Client: The target is a fructose-2,6-bisphosphatase from Rhodobacterales: MLLTPPDLYVVRHGETEWNRIGRWQGPLDSALTPRGEAQARAMGRLLAEMGVTPATHRFDVSPQGRARRTAELILNGAGEARVDDRLREIGVGAWAGRNREEIRVEAGLGPDAHFLALYEAAPGGEPFEALLARVTEYLKGLDRPTVAITHGVTSRFLRTAALGLGLDRVAEVPGGQGVIHHVAGGAHRTLDAGEPGDAA

The starting binder is a nanobody: QVQLQESGGGLVQPGGSLRLSCAASGFTFAGYATRWYRQAPGEEREFVAFILSFFQATNYADSVKGRFTISRDNGKNTLYLQMNSLKPEDTAVYFCVAHVSGDGDSWGQGTQVTVSS

Folding the sequences together gives this model.
Amino acid sequence: MLLTPPDLYVVRHGETEWNRIGRWQGPLDSALTPRGEAQARAMGRLLAEMGVTPATHRFDVSPQGRARRTAELILNGAGEARVDDRLREIGVGAWAGRNREEIRVEAGLGPDAHFLALYEAAPGGEPFEALLARVTEYLKGLDRPTVAITHGVTSRFLRTAALGLGLDRVAEVPGGQGVIHHVAGGAHRTLDAGEPGDAA
Amino acid sequence: QVQLQESGGGLVQPGGSLRLSCAASGFTFAGYATRWYRQAPGEEREFVAFILSFFQATNYADSVKGRFTISRDNGKNTLYLQMNSLKPEDTAVYFCVAHVSGDGDSWGQGTQVTVSS
């Protein structure tokens, strides 16, 4: 039995100060950088140009501040996003606030290990099965076209579930920041909103 | 309900070997990263080893590298710690640990390992 959710756009919050310096956030938060704010505005412009607005889509957002700020910039006064806790970032346990390269070395993972391996290794971190379960429950509740504003790991899991794929294929789903992912009818595409500062 | 039960501890001479087992109920090890920790009297709990499910990496504390091996048998739903070349410093209660729910880690009750002549 496969999920067949309605038309779904998924975006990751714009770049944060901790993204820029390689510090893990999880439930902790840091401000968007000027680049992160520009990314959010560019994504908002692209969605509006495509006719994706609060009149046509429900906007849902993670409770975490970086995602909510991104949603504010995307919507630009056109409406408000609904907070949904199931869109929060993967829990990272003891590694919240720590430098990524320091924890990678401590975990004994080589520089070419898949980045999700480090999330799996987090002491007290949220299990992949738990993350998949909560995004699957979120998808089962969707009853209209939706824009979900979330985080890097949660976005991958959400899109994996929306495509009807199992966890064994989560690595096939693309990442990115400042891009918009679209899942409809079992198909996935990534839309580039452009470089920060390039749009007039 | 998630439950973890360690076994295989005991008294062993320096240089000896033991294999610890951790049986799980309420979840399968195949889906989750799992770990061994230990605690000596009067000390904080100390990381010993982990094994990842999806990416199958293992790692060990420096103090046990080359002597201990973590493994699991998915058919028996059991996590193992093979401990070789045991030293008095390895004396501790050993715990297996998994994080299956959103409320925090699930810990076993522990099994005592004593390395003494």

Where do they meet?

Consultant: Mainly at the target's helix around L116 to A121 and the following loop, through to E129. Binder R35 hydrogen-bonds to the backbone of target A121 and A122, and H99 to that of G124 and G125. In CDR2, L52 and F55 supply hydrophobic contacts, while the backbone of residues 53 to 55 bonds to target E120. Numbering is sequential along each chain, not an antibody scheme. All structures and binding changes here are predicted, not measured.

Client: Would switching to F54T improve our hold on the target?

Consultant: Yes, a predicted improvement, and we keep it. This CDR2 position loses its ring contacts with target E120 and L167, but still touches F128 and retains its backbone bond to E120. Binder F55 now reaches target V170 and A171, although H99 loses its hydrogen bonds. The smaller threonine may let the neighbouring ring settle better.

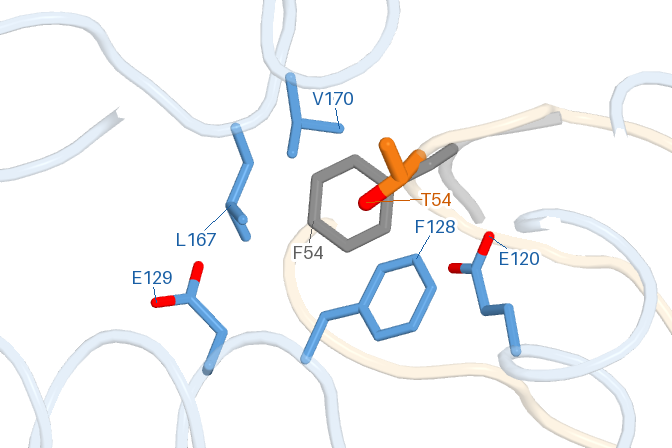
F54T near target E120, F128 and L167, with the old side chain gray, the new one orange and target residues blue. Each close-up shows one of several predicted models, with close polar atoms joined by dashes; a bond that most other predictions lack is treated as absent in the text.

Client: Tell me what R35L with L52I does to affinity.

Consultant: It lowers predicted affinity sharply. No reliable pose emerges, so I can only reason from the old contacts. Leucine cannot make the bond from R35, in CDR1, to the target's A121 backbone. Isoleucine branches earlier than L52 and may fit poorly against target A117, E120 and A121. Either could be responsible.

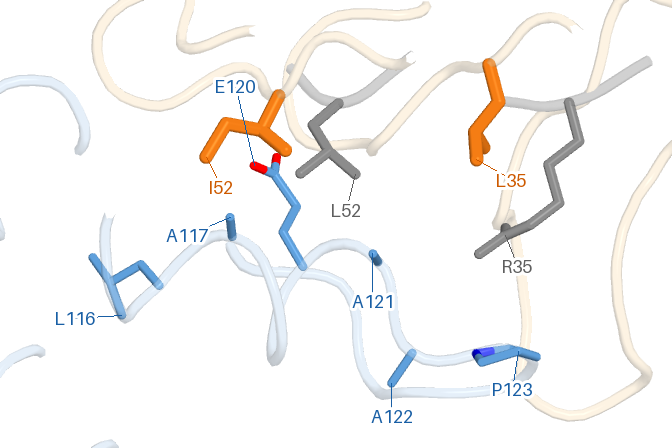
R35L and L52I beside target A117, E120, A121 and P123.

Client: How does G102D with D103G stack up against the best design so far?

Consultant: Ahead in the predictions, so both stay. Neither CDR3 position had a steady contact before. Now G103 forms a backbone-to-backbone bond with target G124, and D102 lies against E126 despite their like charges. Binder H99 regains its G124 bond, while N59 loses one to target E106. Glycine's flexibility may let the loop approach, but the substitutions aren't separated.

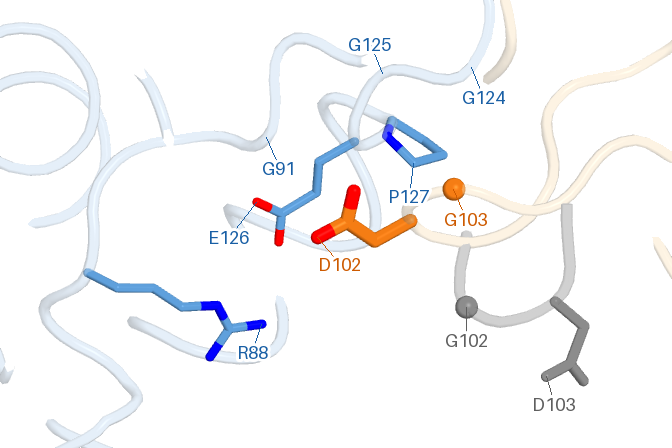
G102D and D103G near target G124 and E126, with the old binder laid onto the new pose.

Client: Could L52M with D102K boost binding?

Consultant: No, predicted binding falls steeply. Lysine looks attractive beside the acidic target E126, yet the pair yields no dependable pose. Methionine may fill L52's place against target A117 and A121 less snugly, so this doesn't settle the charge question.

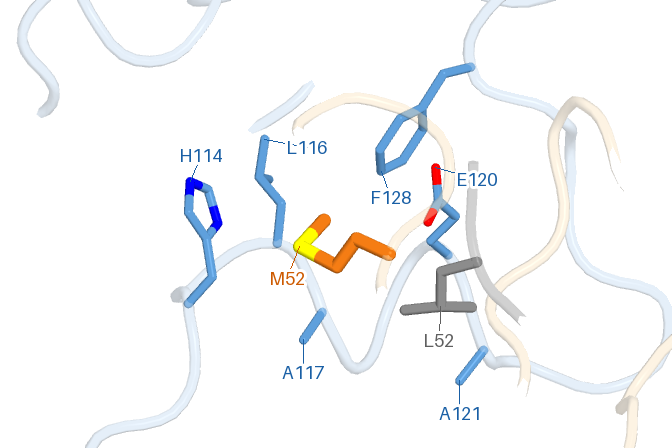
L52M beside target A117, E120 and A121.

Client: Is binding preserved, improved or reduced following S53A with F55G?

Consultant: Greatly reduced in the model, with no trustworthy placement. Glycine removes the ring that lay against target H114, L116, A117, F128 and A171, which seems the likelier cause. Binder S53 bonds to target E120 through its backbone, something alanine could in principle still do.

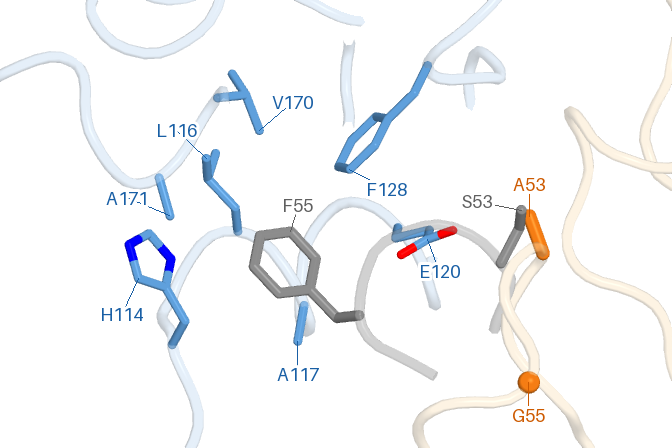
S53A and F55G near target L116, E120 and F128, with the variant laid onto the earlier design's pose.

Client: Would adopting R35P with H99R give us a better binder?

Consultant: No, a large predicted setback, and the pose is unresolved. Proline cannot replace R35's bond to target A121 and may distort the binder's strand. Arginine may also be too bulky where H99 met target P123 and G124.

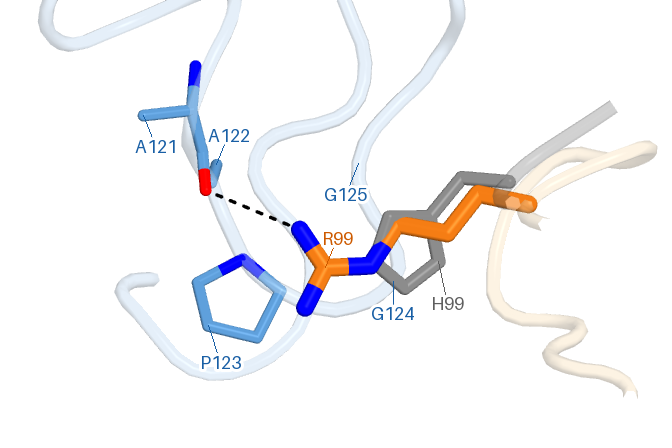
H99R beside target P123, G124 and G125.

Client: What does F50M with H99K do to affinity?

Consultant: It raises predicted affinity, and both carry forward. In CDR2, M50 keeps the contact with target A121 but drops A107. In CDR3, K99 trades histidine's G124 bond for bonds to the backbone of target Y119, E120 and A122, and rests along G125 and P127. Binder R35 also meets target P123. Lysine's positive tip plausibly suits the carbonyl oxygens at the helix end, though methionine may contribute too.

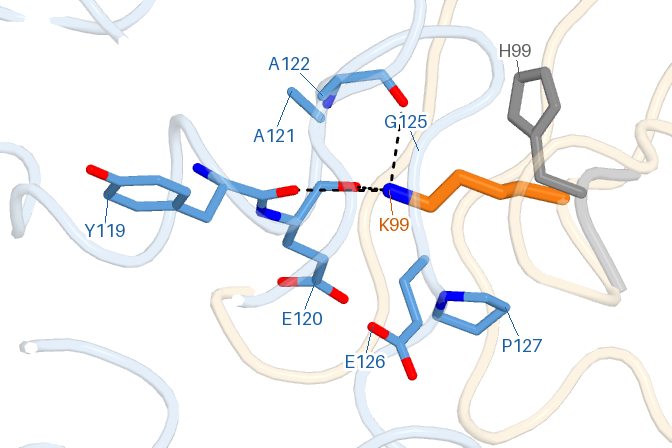
H99K with target Y119, E120, A122, G125 and P127.

Client: How does G104K compare with the best design so far?

Consultant: Far behind on predicted binding, with no credible pose. G104 had no steady target contact, so lost contacts don't explain it. Perhaps CDR3 needs glycine's backbone freedom here, or lacks room for lysine.

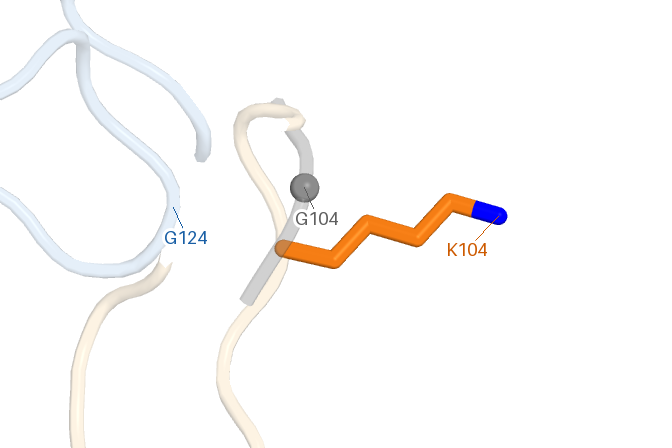
G104K near target G124.

Client: Could R35L with S53N strengthen binding?

Consultant: No, it is expected to weaken it greatly, and the binder can't be placed reliably. Leucine again removes the side chain that bonded to target A121 and touched P123. Asparagine might also disturb the CDR2 turn at target E120, so the blame remains unassigned.

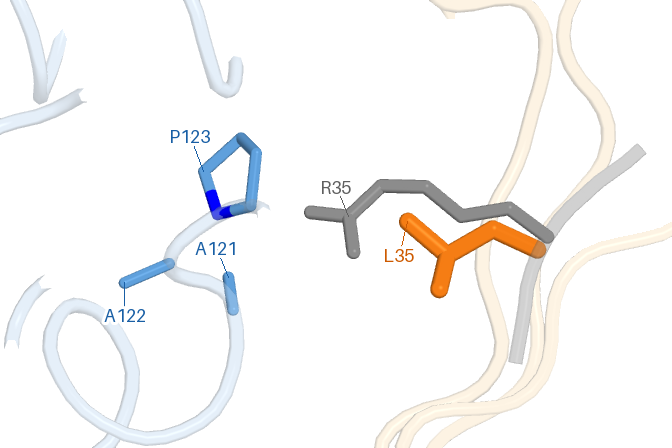
R35L beside target A121, A122 and P123.

Client: Does T58S with D102L preserve, improve or reduce binding?

Consultant: It reduces predicted binding, so we leave it out. In CDR2, T58 only grazed target G108, and serine makes no steady contact. Leucine removes the like-charge pairing with target E126 but also the contact itself, and binder G103 loses its bond to target G124. Aspartate may help hold CDR3 in a useful shape.

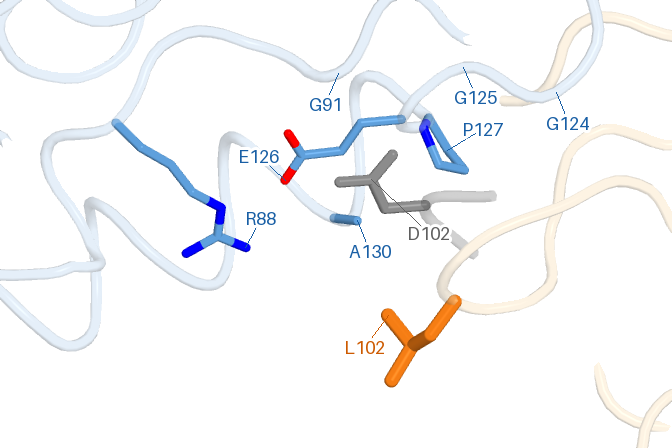
D102L near target G124 and E126.

Client: Would moving to Y32I, S53V and K99M be an improvement?

Consultant: No, a major setback in the predictions, with no convincing pose. Methionine can't donate K99's hydrogen bonds to the target backbone. Isoleucine removes the CDR1 ring lying against target P127 and E129, and valine may strain the turn by E120. Any of them could matter.

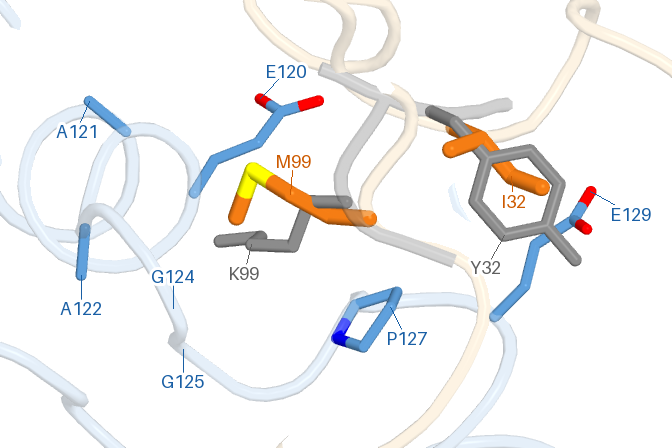
Y32I and K99M near target E120, A122, P127 and E129.

Client: Tell me how G31S with S101A affects affinity.

Consultant: Predicted affinity rises, and we keep both. In CDR1, S31 makes firmer contact with target E129, which glycine only brushed. In CDR3, A101 skims target G125 and P127 just as serine did, while binder D102 gains a bond to the target's E126 backbone. Better fit at the rim may explain the gain.

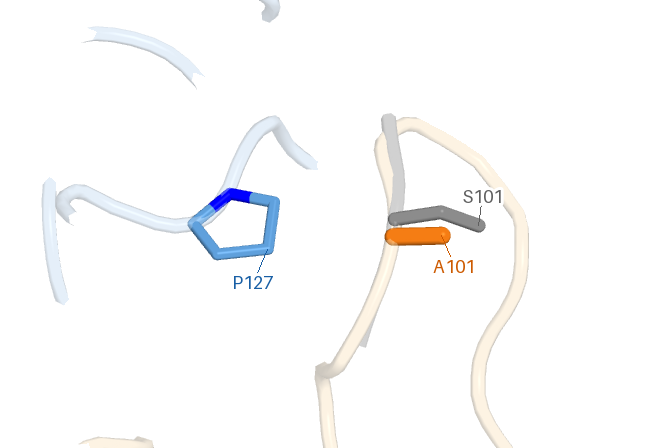
S101A beside target P127.

Client: Where does the variant with F29L, A30S and T34M stand against the best design so far?

Consultant: Ahead, as modelled, so these stay too. None of these CDR1 positions touches the target steadily, before or after. Elsewhere, binder T54 gains contact with target L167 and K99 with E126, while D102 loses its new hydrogen bond. The benefit is presumably indirect, perhaps through how the loops are supported.

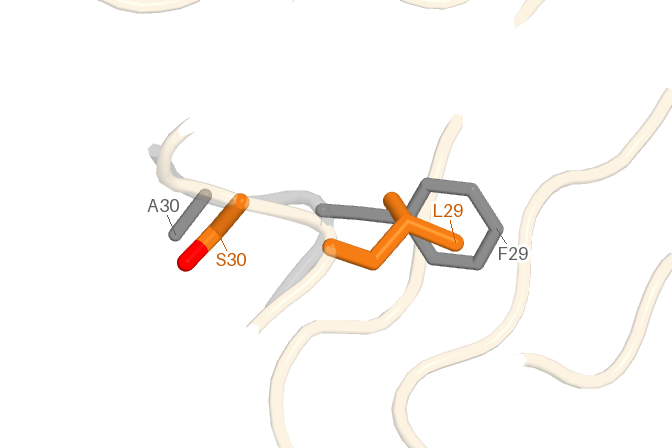
F29L and A30S, with no target residue close enough to be drawn.

Client: Could F55S with D102N boost binding?

Consultant: No, a large drop is predicted, and no pose holds up. Asparagine would remove the charge clash with target E126, but small, polar serine cannot cover the largely hydrophobic patch beneath F55. I suspect the missing ring, though this pair can't establish that.

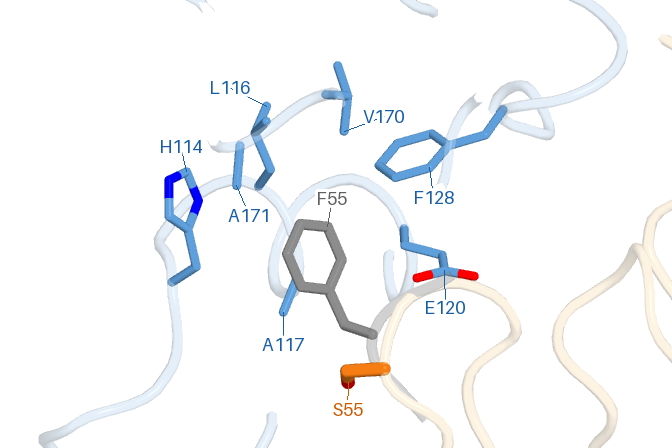
F55S near target L116, F128, V170 and A171, with the variant laid onto the earlier design's pose.

Client: And is binding preserved, improved or reduced with F55L alone?

Consultant: Greatly reduced, by prediction. Leucine keeps the backbone bond to target E120 and contacts with H114, L116, A117 and F128, but no longer reaches V170 or A171. Binder D102 regains its bond to target E126 without making up the loss. Being hydrophobic apparently isn't enough here: the ring's size and shape seem to count.

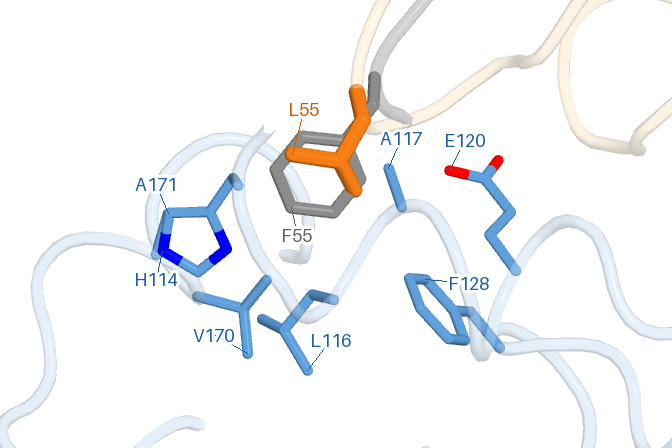
F55L among target H114, L116, F128, V170 and A171.

Client: Which design is best overall?

Consultant: The one from the F29L, A30S and T34M round, which also carries G31S, F50M, F54T, H99K, S101A, G102D and D103G. It is predicted to bind far better than the start, with a confidently modelled interface.

Its sequence is: QVQLQESGGGLVQPGGSLRLSCAASGFTLSSYAMRWYRQAPGEEREFVAMILSTFQATNYADSVKGRFTISRDNGKNTLYLQMNSLKPEDTAVYFCVAKVADGGDSWGQGTQVTVSS

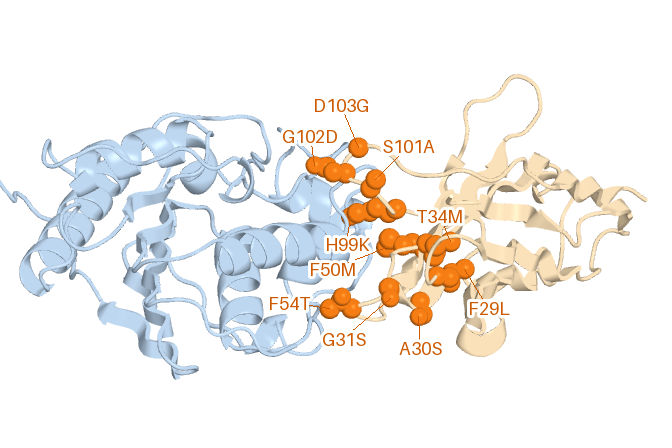
The whole final complex, with the target pale blue, the binder pale orange and side chains that differ from the start as orange spheres.

Client: So what does this target want from a binder?

Consultant: The predictions favor phenylalanine at binder position 55, spanning the target patch from L116 and F128 to V170 and A171, with the smaller threonine beside it at 54. They favor a CDR2 backbone that bonds to target E120, with L52 and M50 against target A121. The target's exposed backbone from Y119 to A122 appears to suit long, positive hydrogen-bond donors, namely binder R35 and K99. At the rim, binder S31 and Y32 meet target E129, and CDR3 does well with D102, G103 and G104 beside the target's G124 to E126.

Avoid shrinking binder F55 or putting lysine at 104, the two predicted losses seen with single substitutions. Be wary of replacing R35, L52, S53 or D102, although those changes lost only in combination with others. In particular, don't assume that removing the like-charge pairing with target E126 will help, since no variant that did so comes out ahead.